Fitting a minibinder to a phage head-tail adaptor

This site mixes greasy and charged chemistry. The target exposes a tryptophan, a tyrosine and aliphatic side chains among arginines, lysines and glutamates, so a binder must cover nonpolar surface without stranding the charges beside it.

The target is a phage head-tail adaptor, possibly one domain of it: MRLKRNRLKTYSHRSAISKKDNEGNSYIEYGLPSSFEAEVWPAGGKLQAEMYGQRVNHIQNCRINAGYEVMADEKGRVSYRIGYTTIQEGDGICVYVPGEQEPDYRIVAIRPYRYLTLEVERI

The starting design is a 68-residue helical minibinder: DDEIEEVMAELMYYEYLFDLFVEDFENGESIDPEEVKEFKEFFKENGIDFEEFFGDNGEELIEILRNA

The predicted pose of the binder on its target:
């Protein structure tokens, strides 16, 4: 089954890379952008309203038009590979900004079924 | 690890798709029959009666979806 083409748009993913400054404080840098096609829509409905409460107004759903592989590291932390890109919770998604800019959204949940659905929250 | 969680993820998409059907219906536009077919198959495969699930979203729209 494929997503309807006329609602698909191109977005960018950028991996979150944890770094430390000279004083030992943690911060996030984002890796290079990688493009993907997806359908994006505002969070809502019964399930998400109960899950997020008032935060639901800052959540977008992003259903990726591609197959994926489930990956796990030695500690059992899960990530998802789509083409050459590995996606995991905490990564950045450029929804309304160009891919070369700082992401405007952050992945807060990943729902794997026939297609990978990301729930992203405005930064 | 749960088939139930996977069905819930897909349910979010079909809730959104129903909102698109409502918008098309209210604008007097035709509803995409292939999307209606996918919608109905999802609910049938998972044992969910969409007419009860979406309830009072207009009897005319529900009847159109039923017969599509």
């Amino acid at each position: 089954m494929r997503l309807k083409r006329n609602r698909l748009k191109t977005y960018s993913h950028r991996s979150a890379i944890s770094k430390k400054d000279n004083e030992g404080n943690s911060y996030i840098e984002y890796g290079l952008p990688s493009s993907f096609e997806a359908e994006v829509w505002p969070a809502g409905g019964k399930l998400q309203a109960e899950m997020y409460g008032q935060r639901v107004n800052h959540i977008q759903n992003c259903r990726i038009n591609a197959g994926y592989e489930v990956m796990a590291d030695e500690k059992g932390r899960v990530s998802y590979r789509i083409g050459y890109t590995t996606i995991q919770e905490g990564d950045g998604i450029c929804v309304y900004v160009p891919g070369e800019q700082e992401p405007d959204y952050r992945i807060v949940a990943i729902r794997p079924y026939r297609y990978l659905t990301l729930e992203v929250e405005r930064i | 690890d749960d088939e139930i969680e996977e069905v819930m993820a897909e349910l979010m998409y079909y809730e959104y798709l129903f909102d698109l059907f409502v918008e098309d219906f209210e604008n007097g536009e035709s509803i995409d029959p292939e999307e209606v077919k996918e919608f109905k198959e999802f609910f049938k495969e998972n044992g969910i009666d969409f007419e009860e699930f979406f309830g009072d979203n207009g009897e005319e729209l529900i009847e159109i979806l039923r017969n599509a």

All structures here are models, and every effect on binding is computed rather than measured. Swaps always refer to the binder.

At the start, the binder's first helix makes most of the contacts. Its Tyr13 and Tyr16 lie against target Trp41 and hydrogen-bond to target Glu39, while its Met8, Leu11 and Met12 meet target Leu47 and Gln48. Outside that helix, binder Asp32 and Glu35 pair with target Lys4.

Trial 1 makes A9T+E38D, and predicted binding is much stronger. Binder Ala9 touched only target Arg111, whereas Thr9 also reaches Tyr113. In the second helix, Asp38 meets target Met1, where Glu38 had no lasting contact. Binder Tyr13 and Tyr14 also gain Met1, and Glu15 hydrogen-bonds to the backbone of target Lys46. Threonine's extra bulk may fill a small gap, but the two swaps share the credit. Both are carried forward.

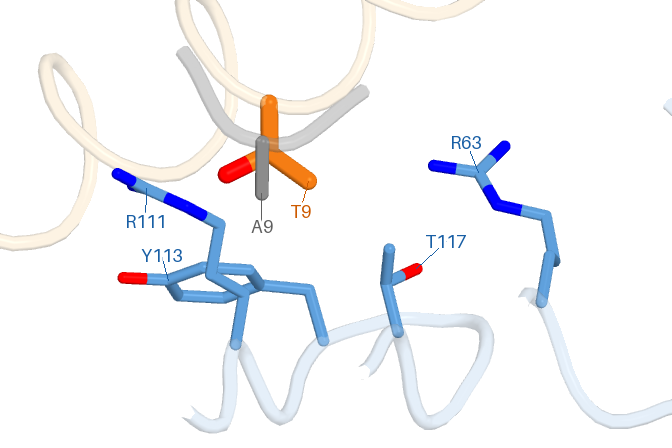
A9T near target Arg111 and Tyr113, with the old side chain gray, the new one orange and target residues blue. Here and below, any dashes link polar atoms that lie close in one sampled model; the description keeps to bonds found in a majority of the models.

Trial 2 tries T9K+M12F+Y13W+Y16I, which ranks far lower than the best design so far. The model cannot place the binder reliably. Both replaced tyrosines hydrogen-bonded to target Glu39; isoleucine cannot, and tryptophan holds its donor elsewhere. Lysine also brings positive charge toward target Arg111. Any of these could be responsible.

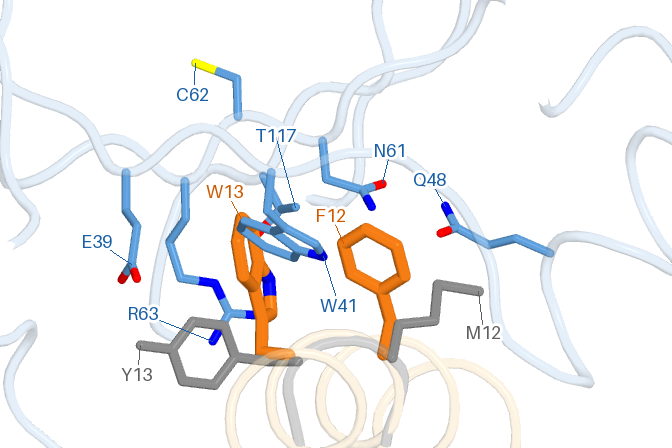
M12F and Y13W laid onto the earlier pose, near target Glu39, Trp41, Gln48 and Arg63.

Trial 3, E6Y+Y16H, is predicted to bind more tightly. Binder Tyr6 rests against target Tyr113 as Glu6 did, now offering an aromatic partner. His16 keeps the hydrogen bond to target Glu39 and the contact with Trp41, so a smaller ring with a donor apparently suffices. Binder Tyr13 also gains target Leu3. Neither swap is tested alone, and both join the best design so far.

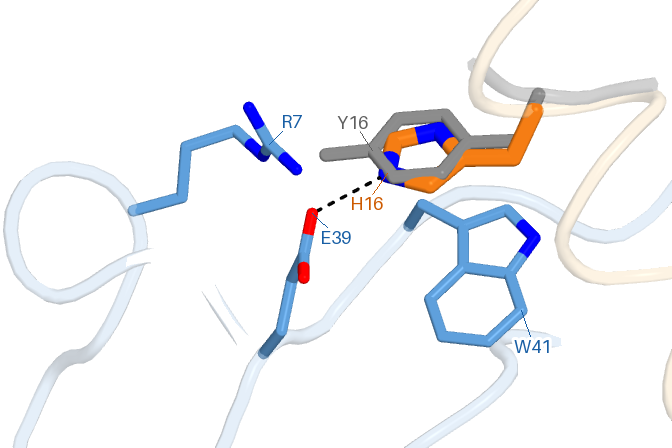
Y16H beside target Arg7, Glu39 and Trp41.

In trial 4, E15D+L17F+L20F+E35L, predicted binding is greatly reduced. No dependable complex emerges. Leucine cannot maintain binder Glu35's salt bridge to target Arg7, and two phenylalanines might crowd that same arginine, which Leu20 touched and Leu17 grazed. The swaps are dropped.

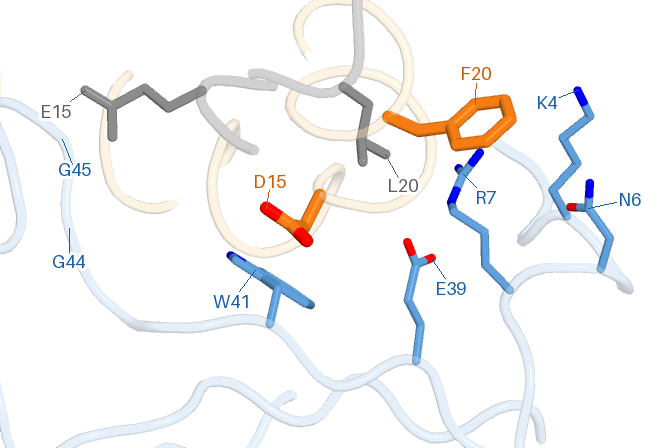
E15D and L20F overlaid on the earlier pose, with target Arg7, Trp41, Gly44 and Gly45.

Trial 5 introduces E10D+H16N and ranks far lower. The binder's position becomes uncertain, although both swaps look mild. Aspartate may be too short for the salt bridge that binder Glu10 made with target Arg63. Asparagine can donate a hydrogen bond, but lacks the ring that His16 set against target Trp41.

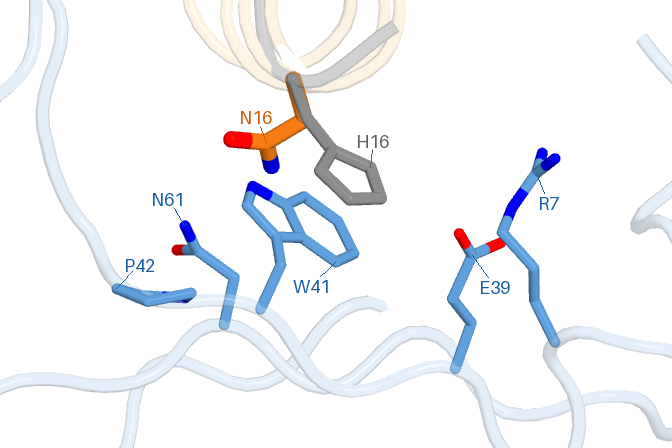
H16N overlaid on the earlier pose, near target Glu39 and Trp41.

With E5R+T9W in trial 6, predicted binding is much weaker. Binder Trp9 adds target Leu47 and Met51 to threonine's partners, but the binder shifts and loses contacts with target Met1, Leu3 and Lys4. Arg5 gives up Glu5's salt bridge to target Arg111 and only brushes Tyr113. Extra contact at one spot seems a poor trade for disturbing the rest.

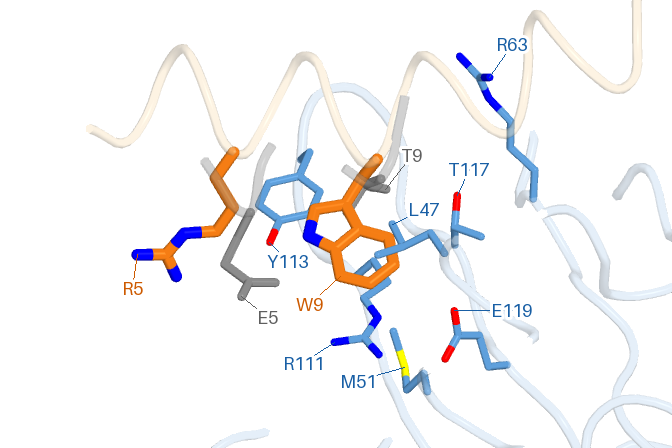
T9W and E5R among target Leu47, Met51, Arg111 and Tyr113.

Trial 7 combines D2F+T9Y+M12Q+H16F and ranks far lower. Binder Phe2 lies against target Tyr113, Tyr9 and Gln12 hydrogen-bond to target Asn61, and Phe16 stays on Trp41. However, the binder moves: position 12 leaves target Leu47 and Gln48, position 16 loses its bond to Glu39, and binder Glu5 loses its salt bridge to Arg111. The new contacts apparently do not compensate.

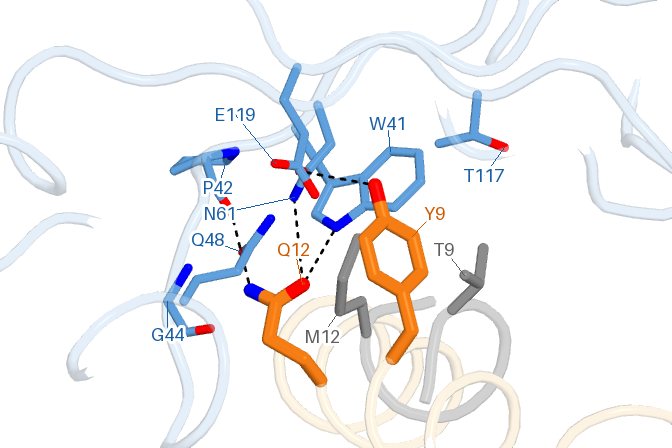
M12Q and T9Y near target Trp41, Pro42, Gln48 and Asn61.

Trial 8 makes M12I+D49S+G55K+L61A, and predicted binding is improved. Binder Ile12 keeps methionine's contacts with target Leu47 and Gln48 but no longer reaches Arg111. The other three positions have no persistent target contact before or after. A less flexible hydrophobic side chain may suit this patch, though the contacts do not explain the gain. All four swaps are carried forward.

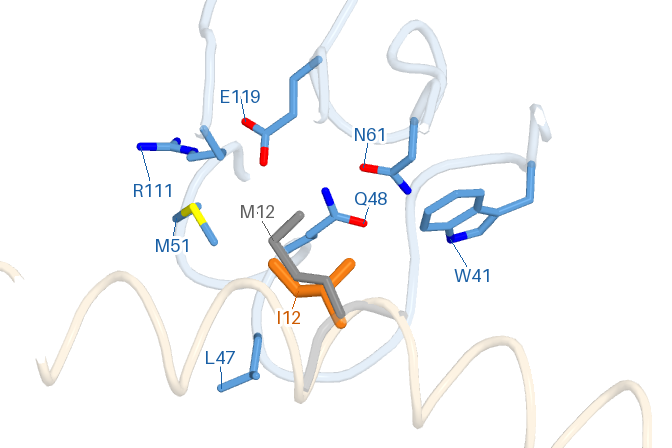
M12I near target Leu47, Gln48 and Arg111.

Trial 9, E35D+D56F, is predicted to bind more weakly. Binder Glu35 formed a salt bridge with target Arg7; the shorter Asp35 pairs with Lys4 instead. Phe56 loses aspartate's faint contact with target Lys46, while binder Tyr13 loses Met1 and Asp32 fits less closely against Lys4. Reach may matter as well as charge at position 35, so far as a paired change can show.

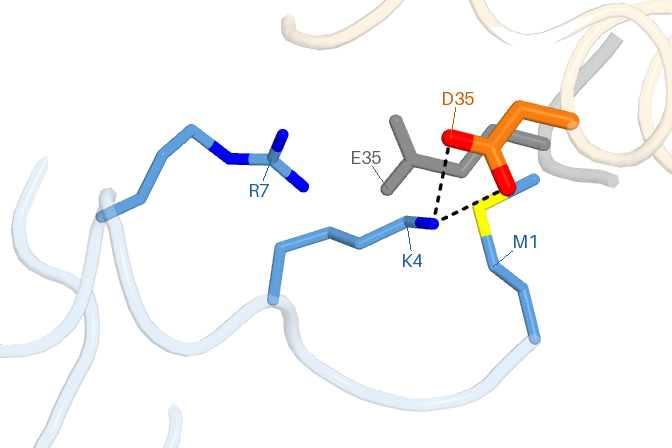
E35D beside target Met1, Lys4 and Arg7.

Trial 10 tests E5R+I12L+L20A+D32Y, which ranks far lower. The model finds no trustworthy arrangement. Tyrosine removes binder Asp32's salt bridge to target Lys4, alanine offers target Arg7 less surface than Leu20 did, and Arg5 puts a like charge near target Arg111. The conservative change at position 12 cannot be judged in this company.

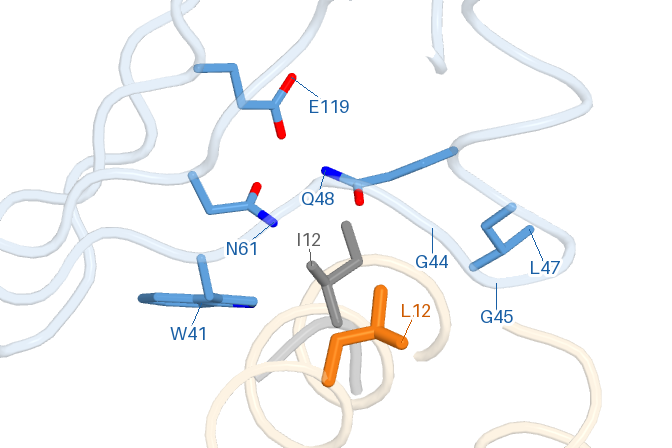
I12L near target Trp41, Leu47 and Gln48.

For D2N+Y13R+L20W+E35R in trial 11, predicted binding is far weaker. The docking is unresolved. Binder Tyr13 touched target Met1, Leu3, Trp41 and Arg63 while hydrogen-bonding to Arg7 and Glu39, a dual role that arginine is unlikely to reproduce. Arg35 also turns an attraction to target Arg7 into probable repulsion.

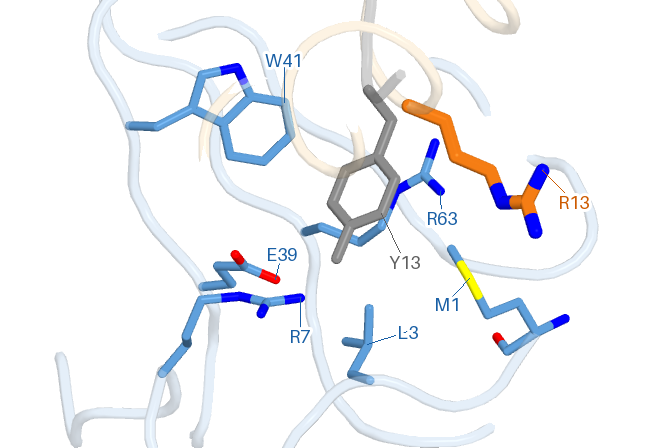
Y13R laid onto the earlier pose, among target Met1, Leu3, Arg7, Glu39, Trp41 and Arg63.

Trial 12, T9W+E10Y+H16R+D38Y, ranks far lower. No binding mode is well supported. Binder Glu10's salt bridge to target Arg63 is sacrificed, and larger side chains replace those that met target Arg111, Trp41 and Met1. Crowding is plausible, especially as Trp9 accompanied a displaced binder in trial 6.

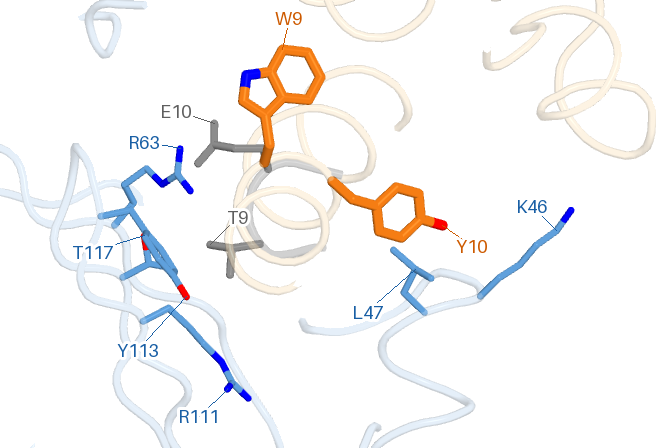
T9W and E10Y laid onto the earlier pose, near target Arg63, Arg111 and Tyr113.

Trial 13 makes M8L+T9A+H16K+D32Y, and predicted binding is sharply reduced. The complex is too uncertain to read for contacts. Lysine could pair with target Glu39, but offers Trp41 no ring. Binder position 32 again loses the charge that matched target Lys4, and position 9 returns to the alanine that did not reach target Tyr113.

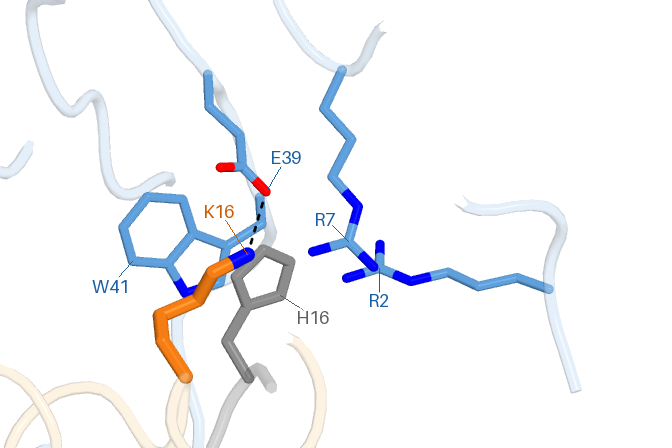
H16K near target Arg7, Glu39 and Trp41.

Trial 14, E5V+E15D+H16L+L20M, is predicted to bind much more weakly. The binder has no well-defined placement. Leu16 cannot hydrogen-bond to target Glu39, and Asp15 may fall short of the target Lys46 backbone that Glu15 reached. The individual effects cannot be separated.

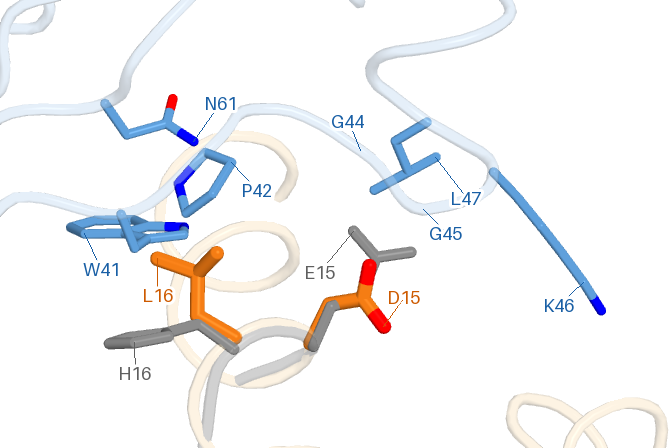
E15D and H16L overlaid on the earlier pose, with target Trp41, Gly45 and Lys46.

Trial 15 pairs L11W+D32K and ranks far lower. The predicted interface is unreliable. Tryptophan may be too large where binder Leu11 met target Leu47, and Lys32 faces target Lys4 with a like charge in place of a salt bridge.

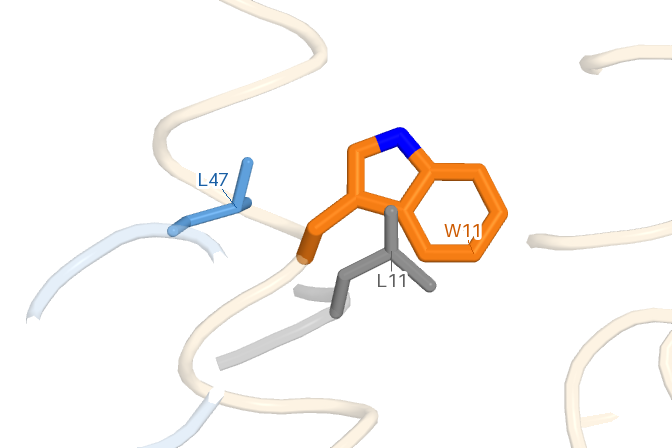
L11W beside target Leu47.

In trial 16, D2E+E52Q, predicted binding is essentially unchanged. Binder position 2 only skims target Tyr113 with either acid, and position 52 stays clear of the target. Mild changes at these peripheral positions seem to matter little, and they are not kept.

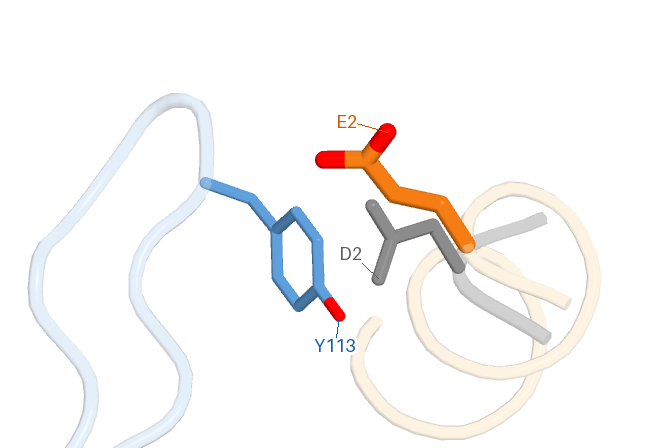
D2E near target Tyr113.

The best design overall comes from trial 8 and carries E6Y+A9T+M12I+Y16H+E38D+D49S+G55K+L61A. It ranks far higher than the start, and its interface is modelled with confidence.

Its sequence is: DDEIEYVMTELIYYEHLFDLFVEDFENGESIDPEEVKDFKEFFKENGISFEEFFKDNGEEAIEILRNA

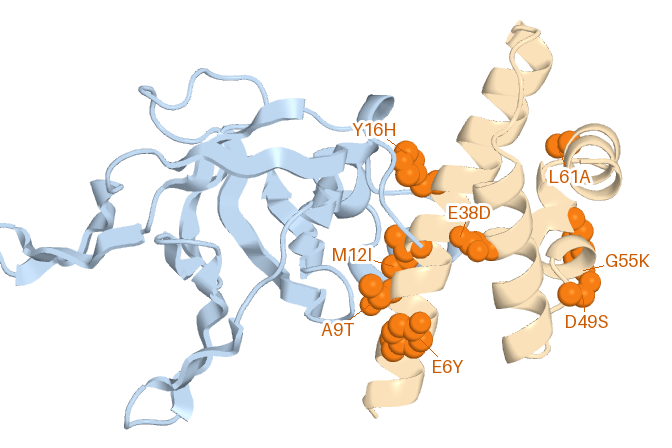
The final complex, with the target pale blue, the binder pale orange and side chains that differ from the start as orange spheres.

The predictions favor a binder whose first helix carries the interface, although every trial combined swaps, so each preference is an inference. At the center, they favor tyrosine at binder position 13 and a ring that can donate a hydrogen bond at 16, both serving target Glu39 and Trp41. Medium aliphatic side chains suit binder positions 11 and 12 against target Leu47, and position 20 against Arg7. Near target Tyr113, the favored pair is a compact threonine at binder position 9 and tyrosine at 6.

Around this core, the predictions favor acids: binder Glu10 for target Arg63, Glu15 for the Lys46 backbone, Asp32 for Lys4, Glu35 for Arg7, and Asp38 beside Met1. They argue against shortening those three glutamates, removing or reversing the paired charges, putting bulky residues at binder position 9, and giving up either the ring or the donor at position 16.